Reading the interface of a minibinder against a GldM family protein

The target is a GldM family protein from an unclassified Aureispira, possibly a single domain of it.

Target sequence: MKIIISILAFICFLNTVQSQNLVQIQKAHDWLFVNFNNRLYLHSKKIPINKIKLNAYGCEIKNLKPDGSFILCPKRKGKIALEVYQKENNDSRLIQENFFTVKDLPQPIAHLGSLGKLNEKHEMKSGQFKASKKIIVELINYDFDIQFTIESYTIAIIRKNKLVYFKDCEGAALNMEEISKHIKVSERILITNIKFKSQYHQYKLATPLDIQIKNNCN

Starting minibinder sequence: MFEEFLKLFKKAAENKDEESYDELMDFLEENGDFKSDPDDIVKLLKYVSENEKAHDLFKDVLVDFF

A model of the two together, with the target as the first chain:
Amino acid sequence: MKIIISILAFICFLNTVQSQNLVQIQKAHDWLFVNFNNRLYLHSKKIPINKIKLNAYGCEIKNLKPDGSFILCPKRKGKIALEVYQKENNDSRLIQENFFTVKDLPQPIAHLGSLGKLNEKHEMKSGQFKASKKIIVELINYDFDIQFTIESYTIAIIRKNKLVYFKDCEGAALNMEEISKHIKVSERILITNIKFKSQYHQYKLATPLDIQIKNNCN
Amino acid sequence: MFEEFLKLFKKAAENKDEESYDELMDFLEENGDFKSDPDDIVKLLKYVSENEKAHDLFKDVLVDFF
């Protein structure tokens, strides 16, 4: 009885990463993202890439290229198994399984060109704020090719105990010609309802910006 | 005073009835120049941002009050 040894060999390697695997799978992060084109690389010393077939249940697999690159697009969160087969004439033999955790994409951050901690009030000098041209949405610590588009936002400016400006705006642009008229000293600026989309987001609100203006000494 | 205002505002925004609206208006007439610190105004605006009915009520009634 011929047993598929790849699973047992993989389990036995819990204390030694990648040793005794027939192929090596390289990824940029510790986990994969759901409904996202995760790029991976397959490296093999002994098996030609054109003799390798991939399968993963609950996951779309896009083209294993001759350079070993391929894309996994999981359709649900949790754990998935990538099955690696070696092609033989009329059949395929399972040679390896790799397990991945699948999570949601990280929450992107909205900012004005200087990055702060998520969900914290940011401090800015008056001149720095007035020089801002638009709201930016991006993923922090990920070099993904994701295009974010801001559809709308709301801006409010508070001086002491009064609301001195309140407007619903379309797009990402800050009408600073109008907005700067309300920035004199120590105003608090709240930008809410930051509605955005991307290739992977149909509708989402970014975390509000809460900005404390500090006196601009220059 | 702001917490009582916020309670009445939330009630009027969520219930959308004449009684809740009248209670809010009566409060504003009786206490029309109460002071709010910036943190209270931010709290109100964050609630307004989370609720379309509250956003509409805020714009119709309150935007010039603060």

Structures and outcomes alike are computed, not measured, with each effect drawn from a comparison of predicted interfaces.

Should the binder substitution V42S go into an affinity-maturation round?

Result: No; it is predicted to undermine binding severely, and the starting design remains the running best. V42, on the binder's third helix, rests against target R188 and L190. With serine there, the binder cannot be placed reliably on the target. A small polar side chain is probably a poor partner for the leucine and the hydrocarbon stem of the arginine.

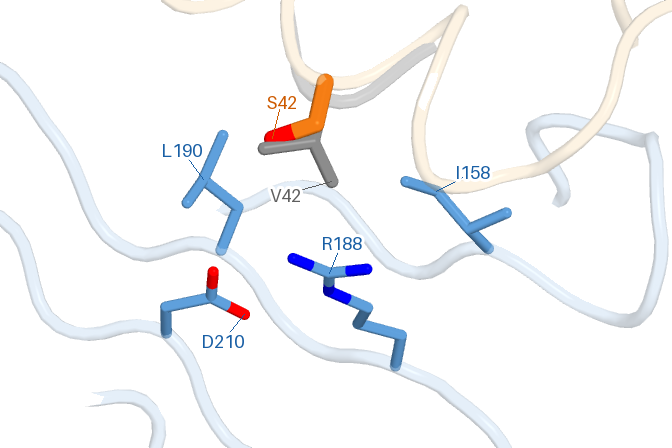
V42S overlaid on the earlier pose, with the old side chain gray, the new one orange and target I158, R188, L190 and D210 blue. The close-ups each come from a single predicted structure, whose polar contacts are dashed; only those that persist from model to model count as bonds in the text.

Would you keep the P38D mutant or drop it?

Result: Keep it; predicted binding improves, and it becomes the running best. Proline at this helix 3 position touches target K160. Aspartate instead lies against target I158 and hydrogen bonds with target N161, through both its own backbone and that of the asparagine. These bonds plausibly fasten the helix to the target loop, whose basic neighbours may also welcome a negative charge.

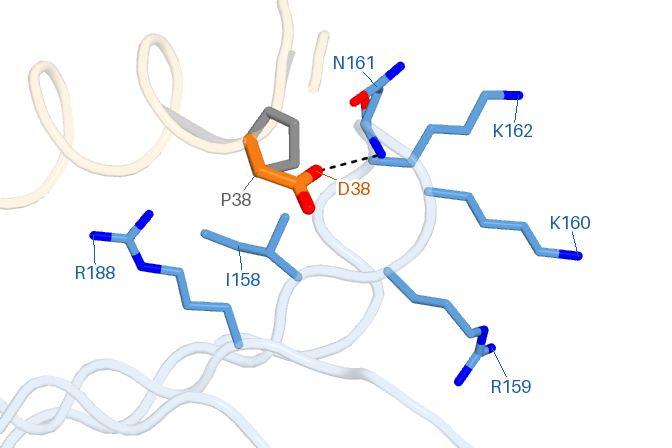
P38D beside target I158, K160, N161 and R188.

Suppose I41V were present. Would the binder be expected to hold the target less well?

Result: Yes, far less well in the prediction, so I41 stays. This helix 3 isoleucine contacts target I158, N161 and K162, whereas valine, one carbon shorter, no longer reaches K162. Elsewhere, binder S36 gains a backbone hydrogen bond to target N161, and binder S49 loses one to target K204. The shorter reach may matter, though these modest changes hardly explain so large a loss.

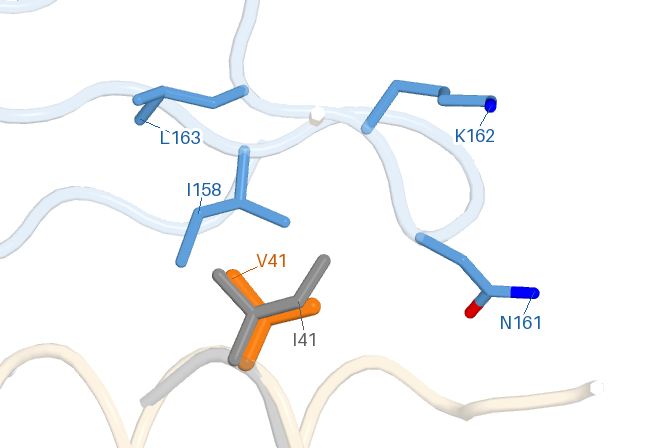
I41V with target I158, N161, K162 and L163.

Does D40E improve modelled binding, or is it a liability?

Result: Neither; it is predicted to be about neutral and is not carried forward. Neither acid makes a lasting target contact from this spot on helix 3. Binder K46 loses contact with target P208, and binder S49 its hydrogen bond to target K204, at no evident cost.

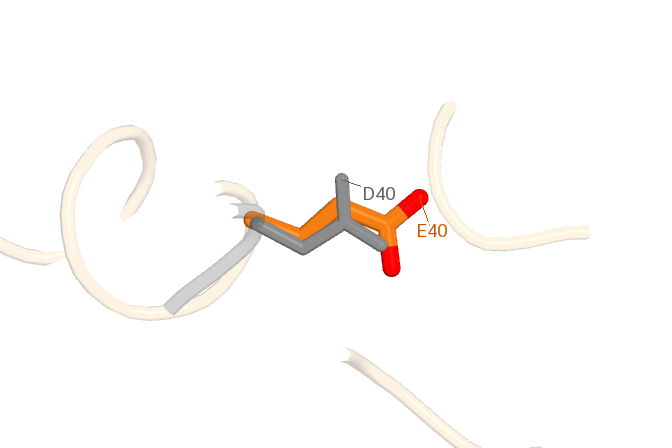
D40E on the binder, with no target residue near enough to draw.

Does the D37S mutant weaken or strengthen the predicted association with the target?

Result: It does neither to any clear degree, and the running best keeps D37. Aspartate and serine alike only graze target N161 from this binder loop. The bond from binder S49 to target K204 disappears again, which suggests that it is dispensable.

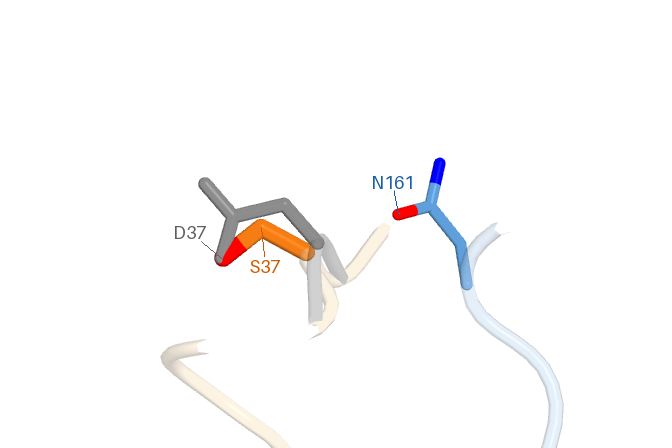
D37S next to target N161.

Should E50W be taken into affinity maturation?

Result: No; it is predicted to undermine binding, so E50 is retained. The glutamate, on helix 3, has no consistent partner on the target. Tryptophan lies against target A206 and T207 and hydrogen bonds to the backbone of A206. These gains do not explain the decline, and they show why added contacts alone are a poor guide.

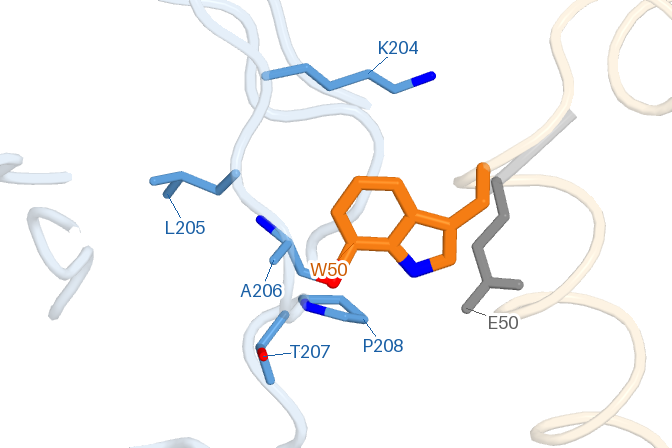
E50W alongside the target stretch from K204 to P208.

Would you keep or drop a D38R mutant?

Result: Drop it; predicted binding suffers badly, and D38 stays. The aspartate touches target I158 and bonds with target N161, but the arginine mutant has no dependable docked arrangement. A long, positive side chain may be both crowded and repelled near target K162 and R188.

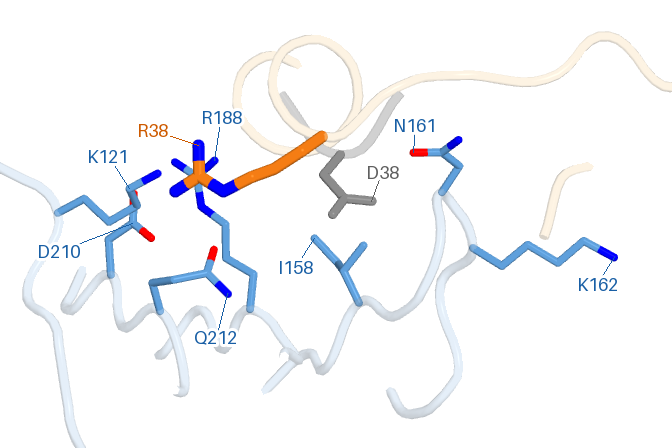
D38R overlaid on the earlier pose, near target I158, N161, K162, R188 and D210.

Suppose the binder carried F58L. Would it be a poorer binder in the prediction?

Result: Yes, it is predicted to be poorer, and F58 is kept. From helix 4, phenylalanine spans target L163 and F166, while leucine reaches only F166. Binder L45 and L62 pick up contacts with target A156 and F166, respectively, and binder K46 draws away from target R188, L190 and P208. The broad aromatic ring seems to cover this hydrophobic patch better than leucine can.

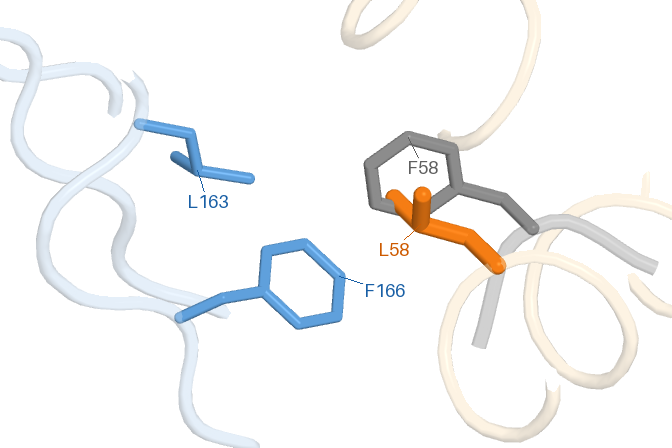
F58L facing target L163 and F166.

Is D38W expected to improve binding, or is it a liability?

Result: It is a serious predicted liability and is discarded. In place of the aspartate's defined contacts with target I158 and N161, there is no trustworthy placement of the binder. Tryptophan is uncharged, so repulsion cannot be the whole story at this position. Bulk and the loss of aspartate's hydrogen bonding could account for both this mutant and D38R.

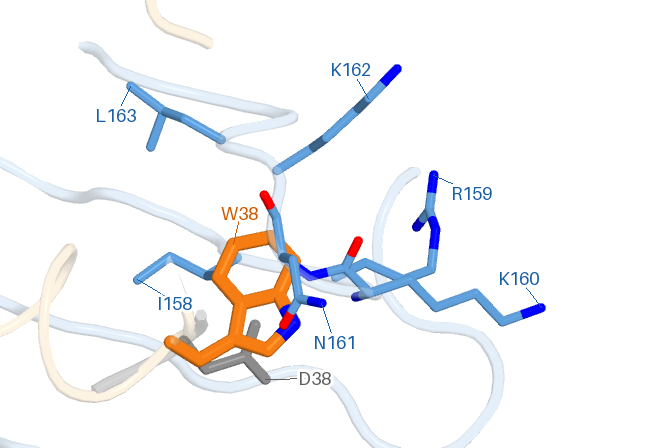
D38W overlaid on the earlier pose, beside target residues I158 to L163.

Does the S49G mutant weaken or strengthen the modelled association?

Result: It strengthens the predicted association and joins P38D in the running best. Serine, on helix 3, touches target T192 and makes the backbone hydrogen bond to target K204. Glycine only brushes target T192 and N193, while binder E52 on helix 4 gains a salt bridge with target K195. Removing the side chain may let the junction between the helices settle so that these charges meet.

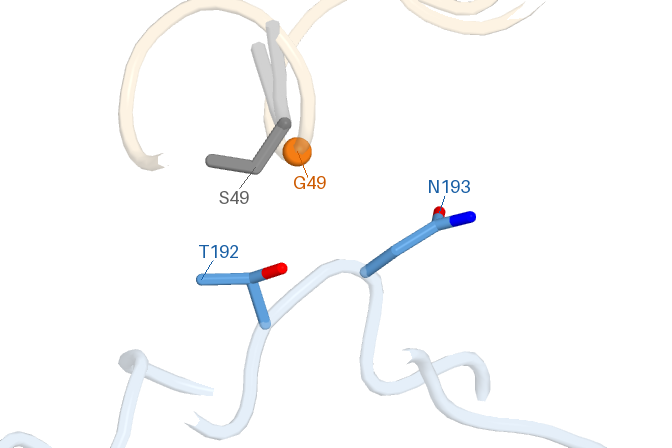
S49G near target T192 and N193.

Does F58Q belong in an affinity-maturation round?

Result: No; it is predicted to weaken binding greatly, so F58 remains. Like leucine, glutamine keeps target F166 and gives up target L163. Binder L62 comes into contact with target F166, and binder K59 stops resting on it. Both replacements point to the value of spanning the patch, and glutamine's polarity may explain its heavier penalty.

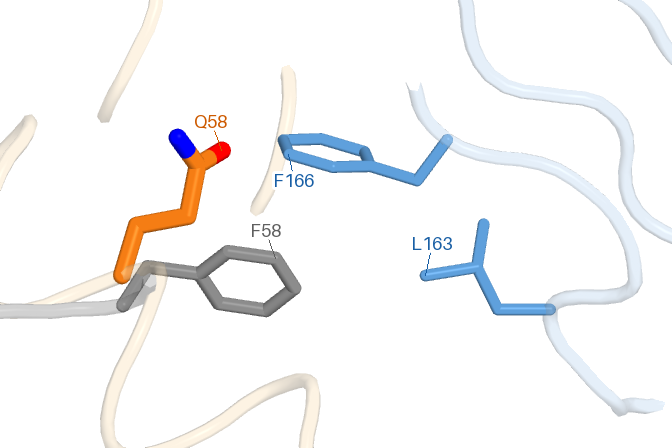
F58Q with target L163 and F166.

Would you hold on to the I41A mutant or let it go?

Result: Let it go; predicted binding suffers. Alanine only skims target I158 and N161 and misses K162, all of which isoleucine contacts. Binder L45 gains target A156, but binder D38 loses its backbone bond to target N161, binder K46 leaves target L190, and the salt bridge from binder E52 to target K195 breaks. Isoleucine thus appears to help seat the wider interface. The contacts do not explain why valine costs more than alanine, though the two are compared with different running bests.

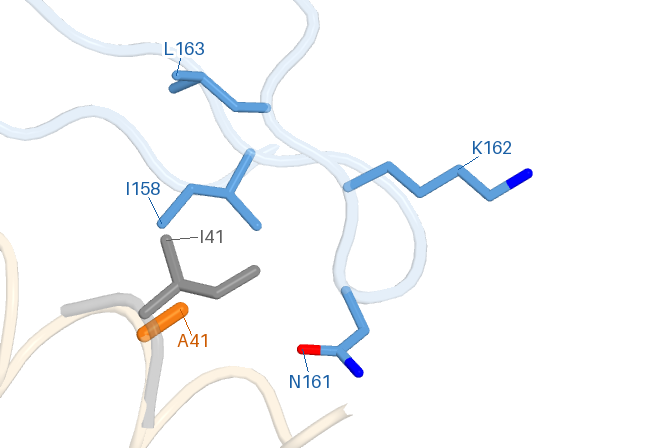
I41A among target I158, N161, K162 and L163.

Suppose V42H were introduced. Would predicted binding be poorer?

Result: Yes, much poorer, and V42 stays. Valine fits against target R188 and L190, whereas the histidine mutant yields no convincing model of the complex. Since the smaller serine and the larger histidine both fare badly, the site probably needs a compact, nonpolar side chain.

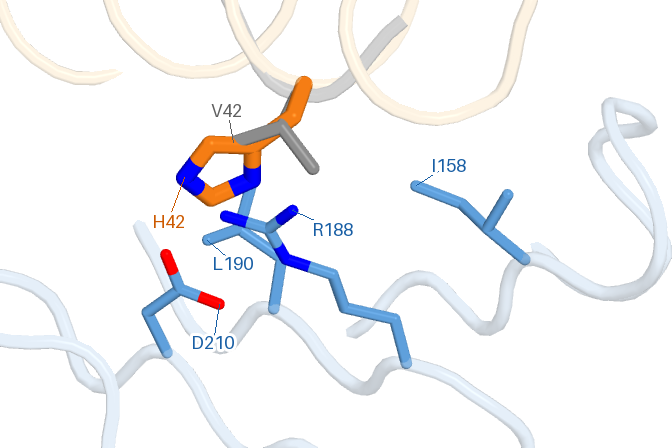
V42H overlaid on the earlier pose, with target I158, R188, L190 and D210.

Does D38F help computed binding, or is it a liability?

Result: It is a large liability in the prediction, so D38 is kept. Phenylalanine touches target I158, N161 and R188 and retains the bond from its own backbone to N161, but lacks aspartate's bond to that residue's backbone. Binder D39 loses its salt bridge with target R188, and binder I41 loses target K162. A new backbone-to-backbone bond between binder G49 and target N193 does not compensate. Bulk again seems unwelcome here, perhaps because it disturbs neighbouring contacts.

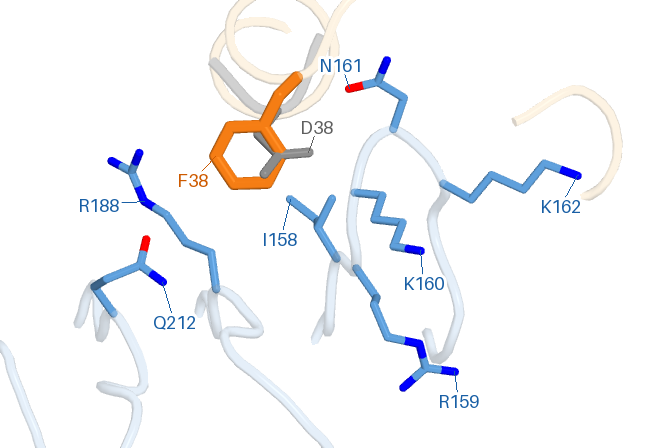
D38F amid target I158, N161, K162 and R188.

Does D37L weaken or strengthen the computed association?

Result: Neither; predicted binding is about the same, and the substitution is not adopted. Leucine, like aspartate, makes only glancing contact with target N161. Acidic, small polar and hydrophobic residues all perform similarly, so this loop position seems to contribute little.

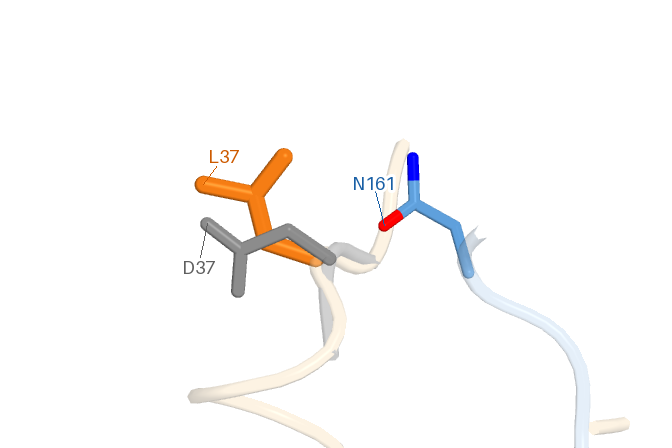
D37L beside target N161.

The best design overall is P38D/S49G. It is predicted to bind better than the starting design, and its interface is modelled with confidence.

Final sequence: MFEEFLKLFKKAAENKDEESYDELMDFLEENGDFKSDDDDIVKLLKYVGENEKAHDLFKDVLVDFF

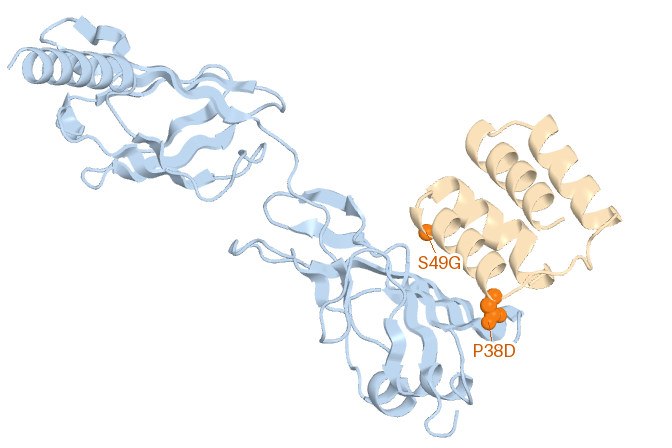
The whole final complex, with the target pale blue, the binder pale orange and the P38D/S49G positions as orange spheres.

For this target, the predictions favor a hydrophobic core supplied by binder helices 3 and 4. Binder position 41 prefers isoleucine against target I158, N161 and K162, position 42 a compact valine against target R188 and L190, and position 58 a phenylalanine across target L163 and F166. Binder L45 also lies on target F166 and L190, though no mutant tests it.

Around that core, the predictions favor aspartate at binder position 38, hydrogen bonded to target N161, and glycine at 49, which comes with the salt bridge from binder E52 to target K195. Binder D39, K46 and K59 form salt bridges with target R188, D210 and D168, respectively, and binder H55 hydrogen bonds to target D168, but the worth of each is untested. Binder positions 37 and 40 tolerate the substitutions tried. The changes to avoid in the binder are bulky side chains at 38, shorter ones at 41, polar ones at 42, tryptophan at 50 and loss of the aromatic ring at 58.